Student: The target is restriction endonuclease subunit S from Helicobacter pylori: MDALTTPLNWQRVRLGDILELLTDYHANGSYELLKNNVTLLKHVDFAIMIRTTNFENNDFKNDLIYINKKAYEFLSKSKVFAGDILVNKIANAGTAYFMPKLNQPVSLGMNLFLLRIKPDYNNFFIFKQIANYERVLKTFANGSATKTITKNVIKNLLIPLPPP

The starting nanobody, numbered sequentially, is: DVQLVESGGGLVHPGGSLRLSCAASGRDLGLYQIGWFRQAPGKDREFVAAISLVVVMTYYADSVQGRFTISRDNDKNSVYLQMNSLKPEDTAVYYCAATRLGRNPRKPENYDYWGRGTQVTVSS

Computed backbone of the complex, before any changes:
């Protein structure tokens, strides 16, 4: 989406100002602490660890990665719910996904940001606006040495909103 | 292809104020940062300030921090540099320029498009 195509009477708001939550896997602790408390399982267990590949393959049933209940509760800052917005941090950085309802608890995978919109806003509408900014986010990533995007870039996106 | 047109330069006494404008046009402007640079006679072009058109990110040279404010219009095609508490050492030709998001906006070599410049003279 080109920012210059936004209707003149729309306001632009800083994404960070309408987020209830912006977090990732690493917010839950140091490398050592995460390594000691989180074991990834290839067999069914308490929670699904959602990954980019689930969205890219449109597959939420096969070859899933799981974690046990203790790990799920340990990763308390990055529990995922239906309607959350996930954004790639690395490897195809800048692509956004809308979290569907799944039949188990969901925990955030390592290569994703988790965005939760404040209840006063329509989360699917905001998701569409973020998805329209994919070219902007990829341009940031491609211009950086690490080919990544940061929380600061995400928080500072100007999201066009229609009048009340 | 981005085109940039500066305006608002002029003569002002020390301590005075000026507001420079940069009118931007072209394709994919949302993928760019707009920077202001200045060049005094016999000196290298130096960074002044920069802003993104779609991301809330601003940058200032130390020499202008607190005195200059960069902003953009609500229509998103114009960038402004409000210059307050002007000093004789602010005398220069001021240029606006455009570089892609993600590049270091303080480096003039990162900028692909440049305006023609507007003269600012701070003199008694």
């Amino acid at each position: 989406m080109d920012a210059l195509t936004t209707p003149l009477n729309w306001q632009r708001v800083r994404l960070g100002d309408i987020l209830e939550l912006l977090t990732d896997y690493h917010a839950n602790g140091s490398y050592e602490l995460l390594k000691n408390n989180v074991t990834l399982l290839k067999h069914v267990d308490f929670a699904i660890m959602i990954r980019t590949t689930n969205f890219e393959n449109n597959d939420f049933k096969n070859d899933l990665i799981y974690i046990n209940k203790k790990a799920y509760e340990f990763l308390s800052k990055s529990k995922v719910f239906a309607g959350d917005i996930l954004v790639n941090k690395i490897a195809n950085a800048g692509t956004a996904y809308f979290m569907p309802k799944l039949n188990q608890p969901v925990s955030l995978g390592m290569n994703l940001f988790l965005l939760r919109i404040k209840p006063d806003y329509n989360n699917f509408f905001i998701f569409k606006q973020i998805a329209n900014y994919e070219r902007v986010l990829k341009t940031f990533a491609n211009g950086s040495a690490t080919k990544t995007i940061t929380k600061n870039v995400i928080k500072n996106l100007l999201i066009p909103l229609p009048p009340p | 292809d981005v085109q940039l047109v500066e305006s608002g330069g002029g003569l002002v006494h020390p301590g005075g104020s000026l507001r420079l404008s940069c009118a931007a046009s072209g394709r994919d402007l949302g993928l760019y940062q707009i920077g202001w640079f200045r060049q005094a006679p016999g000196k290298d072009r130096e960074f002044v300030a920069a802003i993104s058109l779609v991301v809330v990110m601003t940058y200032y040279a130390d020499s202008v921090q607190g005195r200059f404010t960069i902003s953009r219009d609500n229509d998103k095609n114009s960038v402004y540099l409000q210059m307050n508490s002007l000093k004789p050492e602010d005398t220069a030709v001021y240029y606006c320029a455009a570089t892609r998001l993600g590049r270091n906006p303080r480096k003039p070599e990162n900028y692909d498009y440049w305006g023609r410049g507007t003269q600012v003279t701070v003199s008694s």

Tutor: Every structure and change in binding here is computed, not measured.

Student: Is T99V bad news for binding? The binder's Thr99, in CDR3, has no steady target contact.

Tutor: No, the prediction is good news, and this becomes the current lead. Val99 makes no steady contact either, though framework Asn74 now meets the target's Arg12. Any benefit is probably indirect.

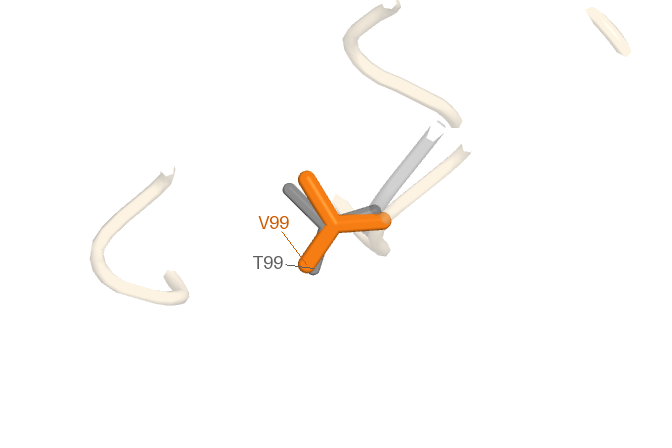
T99V, with no target residue near enough to draw; close-ups show old side chains in gray, new ones in orange and target residues in blue. These views use one predicted model apiece and draw its polar contacts as dashes; the text follows the consensus of the predictions, so the two can differ.

Student: Asp28 in CDR1 forms a salt bridge with the target's Arg135. Does D28Q hold on as well as the current lead?

Tutor: No, it is predicted to hold far less well, with no reliable placement on the target. Glutamine is longer and neutral, so the lost charge pairing is a likely cause.

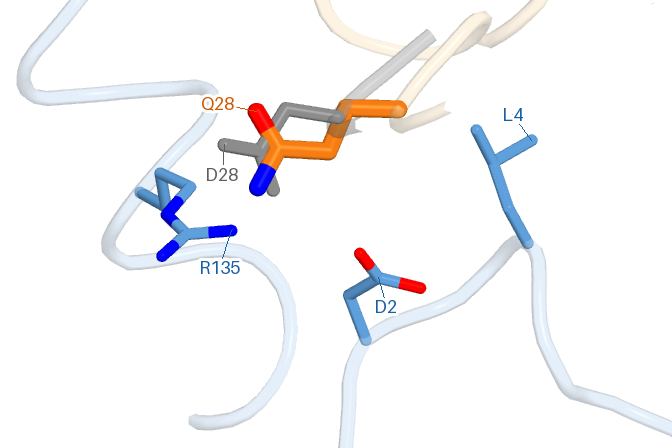
D28Q beside target Asp2, Leu4 and Arg135.

Student: Does L29I+M57Q strengthen binding? Leu29 in CDR1 rests on the target's Leu4, and Met57 in CDR2 on its Phe140.

Tutor: No, predicted binding gets much weaker, and the binding mode becomes uncertain. A polar amide may suit Phe140 poorly, but the new branching at 29 could also matter.

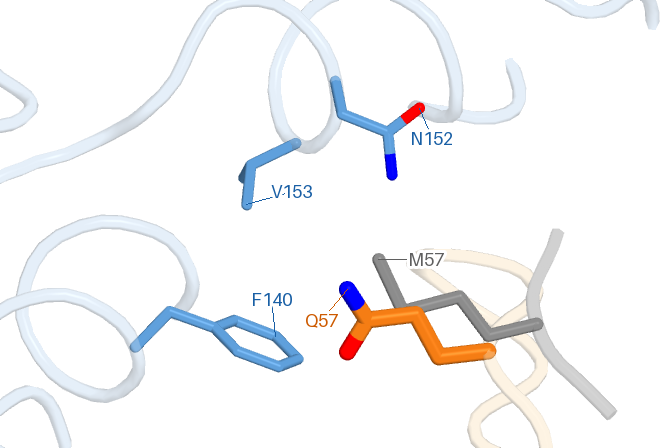
M57Q near target Phe140, Asn152 and Val153.

Student: Tell me what V54F+L101V does to affinity. Val54 in CDR2 touches the target's Val136 and shares a backbone hydrogen bond with its Leu158; Leu101 in CDR3 lies against its Phe140.

Tutor: It lowers predicted affinity sharply, leaving no dependable complex. Phenylalanine may crowd the backbone pairing, or the shorter valine may fall short of Phe140.

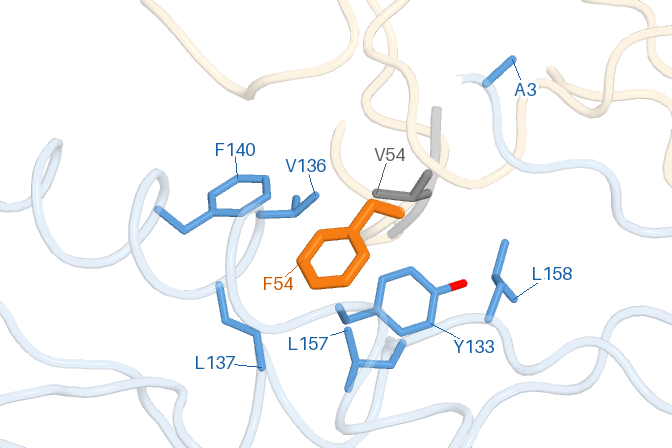
V54F among target residues including Tyr133, Val136 and Leu158.

Student: Should I prioritize D28S+G30P? Asp28 pairs with the target's Arg135, while Gly30 only grazes its Leu4 and Val136.

Tutor: No, expected binding falls steeply, and the placement is unreliable. Serine gives up the charge, as glutamine does, and proline may also distort CDR1.

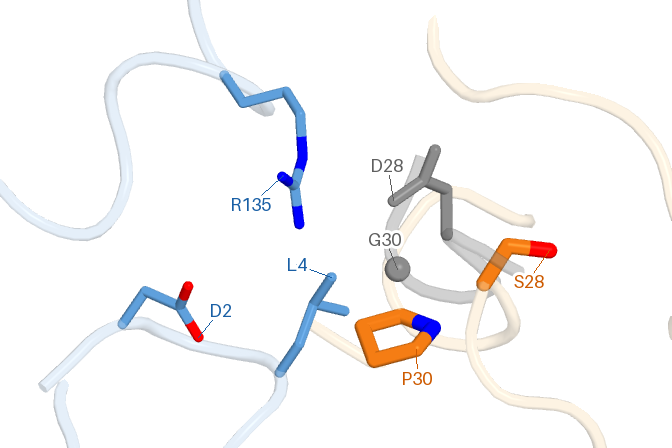
D28S+G30P near target Asp2, Leu4 and Arg135.

Student: Would you estimate that V55I strengthens, weakens or preserves binding? Val55 in CDR2 contacts the target's Phe140 and Asn156.

Tutor: It strengthens binding, by this estimate, and is carried forward. Ile55 sits against Val136 and Asn156. One extra carbon probably fills the space between these helical residues better while keeping valine's branched shape.

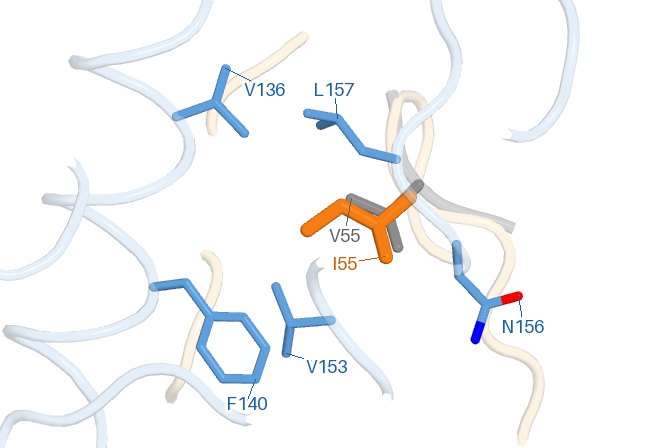
V55I with target Val136, Phe140 and Asn156.

Student: Is R103K bad news? Arg103 in CDR3 just brushes the target's Gly143.

Tutor: It is neither good nor bad in the prediction, so Arg103 stays. Lysine brushes Gly143 too, and either flexible, positive side chain seems acceptable at this edge.

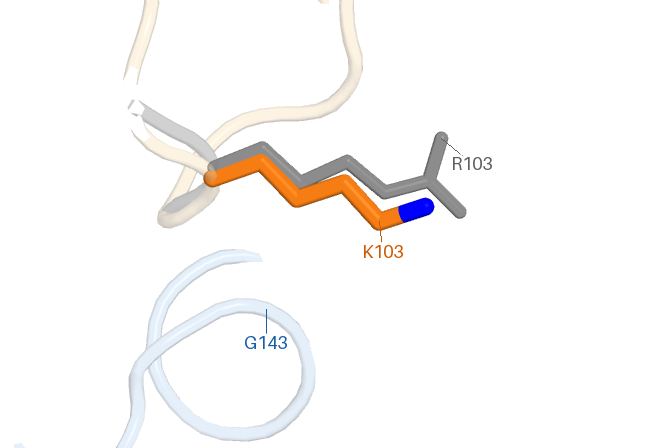
R103K beside target Gly143.

Student: Does G30R+T58S hold on as well as the current lead? Gly30 lightly touches the target's Asp2, Leu4 and Val136; Thr58 in CDR2 has no steady contact.

Tutor: Yes, and even better in the model, so both mutations are kept. Arg30 lies along the target's Asp2, Ala3, Leu4 and Val136 and hydrogen-bonds to its Asn132 backbone. The binder's Val54 also gains the target's Tyr133, while Ser58 stays uninvolved. Arginine plausibly fills space that glycine leaves empty, though its effect isn't isolated.

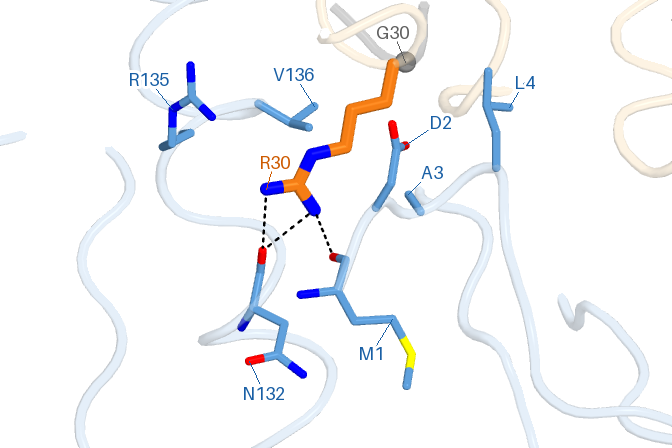
G30R among target residues including Asp2, Leu4, Asn132 and Val136.

Student: Does I55Y+V56T strengthen the hold? Both CDR2 residues contact the target's Asn156, Val56 also through a backbone hydrogen bond, and Val56 touches its Leu158.

Tutor: No, modelled binding is far weaker, with no trustworthy arrangement. Tyrosine may be too bulky, and threonine would put a hydroxyl beside hydrophobic Leu158.

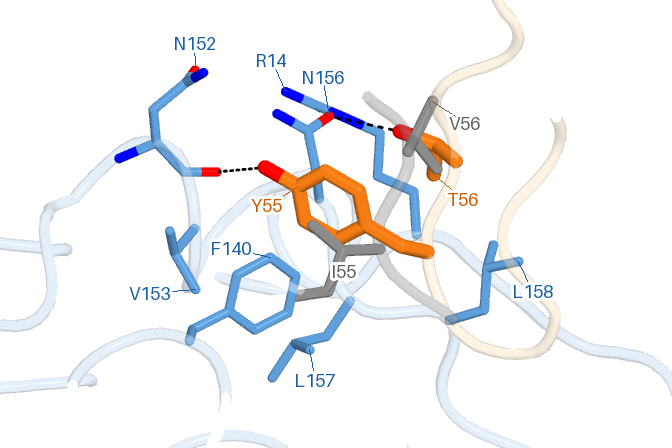
I55Y+V56T near target Phe140, Asn156 and Leu158.

Student: What does D112L do to affinity? Asp112 in CDR3 makes no lasting target contact.

Tutor: It leaves predicted affinity about unchanged and isn't kept. Leu112 also stays clear of the target. Framework Asn77 picks up the target's Leu4, without evident benefit.

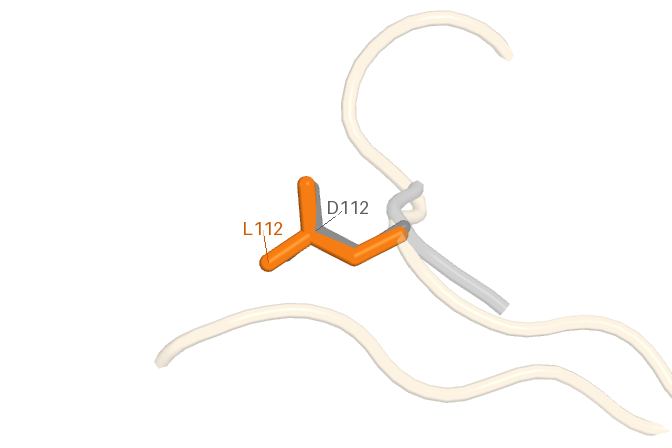
D112L, with no target residue close enough to draw.

Student: Should I prioritize L29I+R30M? Leu29 touches the target's Leu4; Arg30 spans its Asp2 to Leu4 and Val136, and bonds to its Asn132 backbone.

Tutor: No, predicted binding falls. Ile29 loses steady contact, and Met30 keeps only Leu4. In the framework, Asp75 loses a salt bridge with the target's Arg12, though Arg72 gains its Leu158. The reduced CDR1 contact probably costs more than that gain returns.

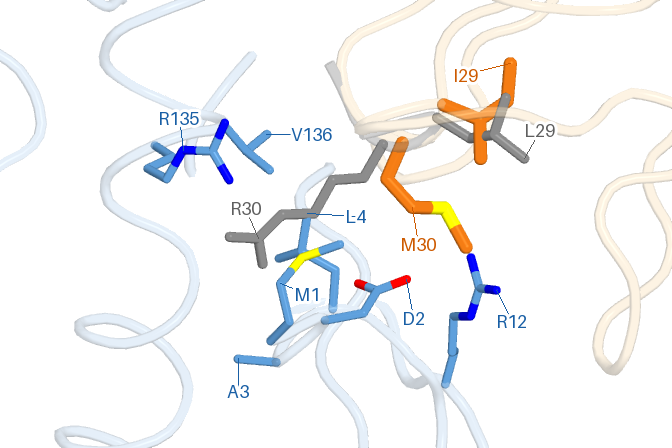
L29I+R30M near target Asp2, Leu4 and Val136.

Student: What is your best estimate for L53I+R103Y? Leu53 in CDR2 leans on the target's Leu4, and Arg103 skims its Gly143.

Tutor: It weakens binding greatly, by this estimate, and no convincing complex emerges. Branching near the backbone at 53 or an uncharged ring at 103 could be responsible; the contacts don't settle which.

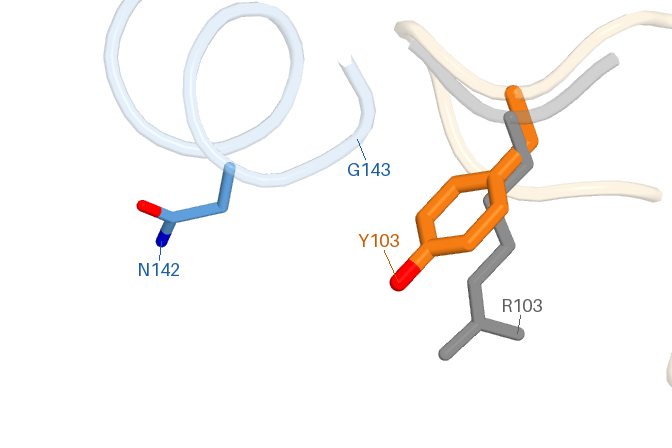
R103Y beside target Asn142 and Gly143.

Student: Is G102S bad news? Gly102 in CDR3 makes glancing contact with the target's Phe140, Gly143 and Ser144.

Tutor: Yes, very bad news for predicted binding, with the placement left uncertain. There may be no room for a side chain, or the loop may need backbone angles that favor glycine.

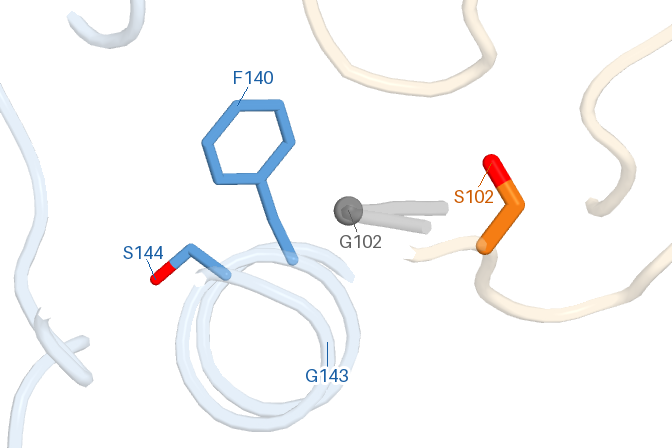
G102S laid onto the current lead's pose, near target Phe140, Gly143 and Ser144.

Student: Does D28N+I55Y hold on as well? Asp28 has its bridge to the target's Arg135, and Ile55 meets its Asn156.

Tutor: No, it is expected to hold much less well, and finds no clear position. Asparagine keeps aspartate's shape without its charge, but tyrosine at 55 is suspect too, so the blame can't be divided.

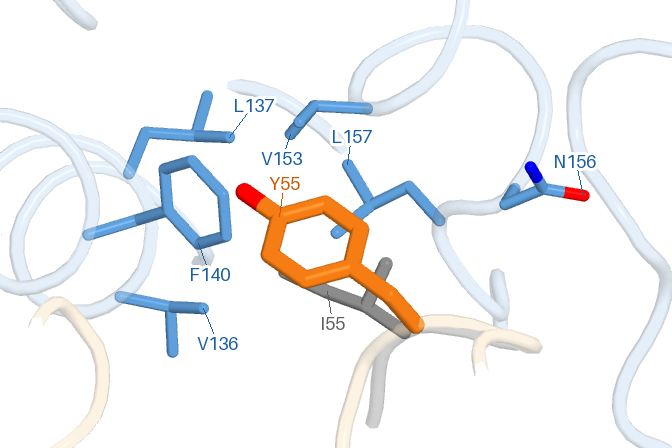
I55Y laid onto the current lead's pose, near target Val136, Phe140 and Asn156.

Student: Does G102H strengthen binding? It replaces the same glycine that skirts the target's Phe140, Gly143 and Ser144.

Tutor: No, computed binding gets far weaker, again without a credible complex. Small and large replacements both fare badly, suggesting a need for glycine itself.

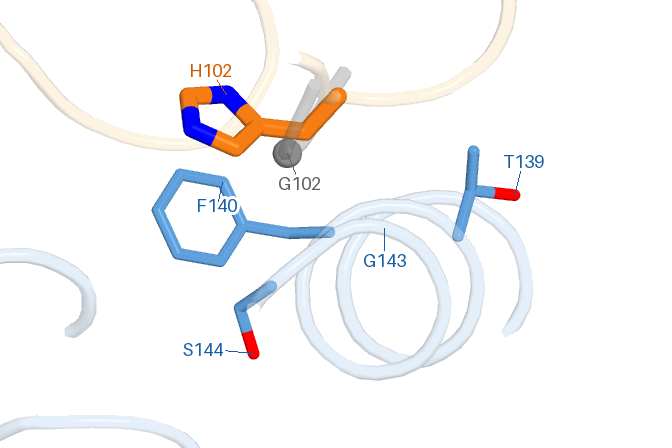
G102H laid onto the current lead's pose, near target Thr139, Phe140, Gly143 and Ser144.

Student: Tell me what L53W+V56I does to affinity. Leu53 contacts the target's Leu4; Val56 contacts its Leu158 and Asn156, with a backbone hydrogen bond to the latter.

Tutor: It raises predicted affinity, making this the current lead. Trp53 still lies on Leu4, while Ile56 keeps valine's interactions and also reaches the target's Arg14. More buried nonpolar surface is a plausible reason, from either mutation or both.

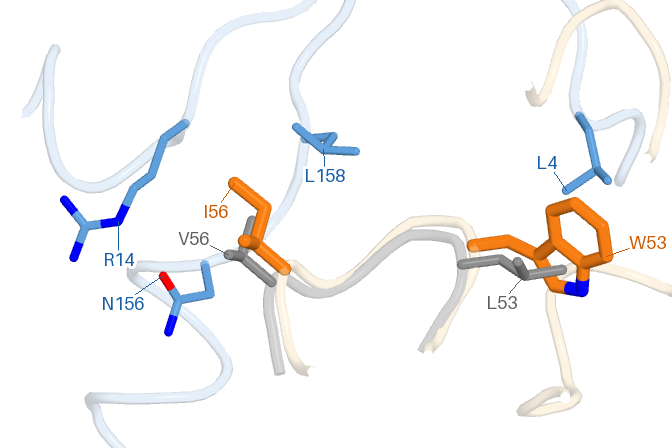
L53W+V56I with target Leu4, Arg14, Asn156 and Leu158.

Student: Should I prioritize L29D? Leu29 sits against the target's Leu4.

Tutor: No, predicted binding drops heavily, and the placement becomes doubtful. A charged carboxylate is probably a poor partner for that hydrophobic side chain.

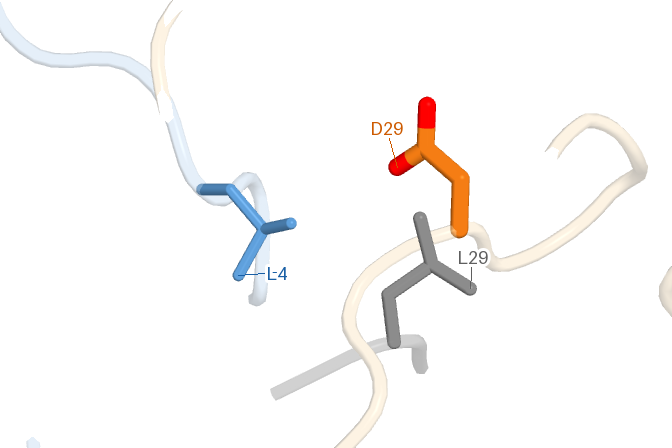
L29D laid onto the current lead's pose, beside target Leu4.

Student: Which design is best overall?

Tutor: The one carrying G30R+L53W+V55I+V56I+T58S+T99V. It has a confidently modelled interface and is predicted to bind far better than the start: DVQLVESGGGLVHPGGSLRLSCAASGRDLRLYQIGWFRQAPGKDREFVAAISWVIIMSYYADSVQGRFTISRDNDKNSVYLQMNSLKPEDTAVYYCAAVRLGRNPRKPENYDYWGRGTQVTVSS

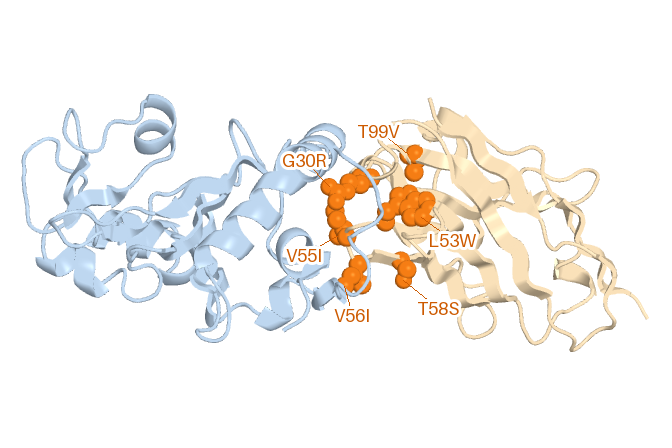
The final complex, target pale blue and binder pale orange, with side chains that differ from the start as orange spheres.

Student: What does this target want from a binder?

Tutor: The predictions favor hydrophobic contact across its helical Val136 and Phe140, and along its Leu4 and Leu158. In CDR2, that means Val54, Ile55 and Ile56, with 54 and 56 making backbone hydrogen bonds to the target's Leu158 and Asn156. The binder's Met57 and Leu101 cover Phe140, its Leu31 meets Val136, and its Leu29 and Trp53 cover Leu4.

Around that core, they favor acidic side chains at binder positions 28 and 75, facing the target's Arg135 and Arg12, and a long arginine at 30. Val99 helps without steady contact.

They argue against neutralizing Asp28, putting aspartate at 29 or replacing Gly102. Aromatic rings at 54 or 55, polar residues at 56 or 57 and isoleucine at 29 also look risky, though that evidence comes only from paired mutations.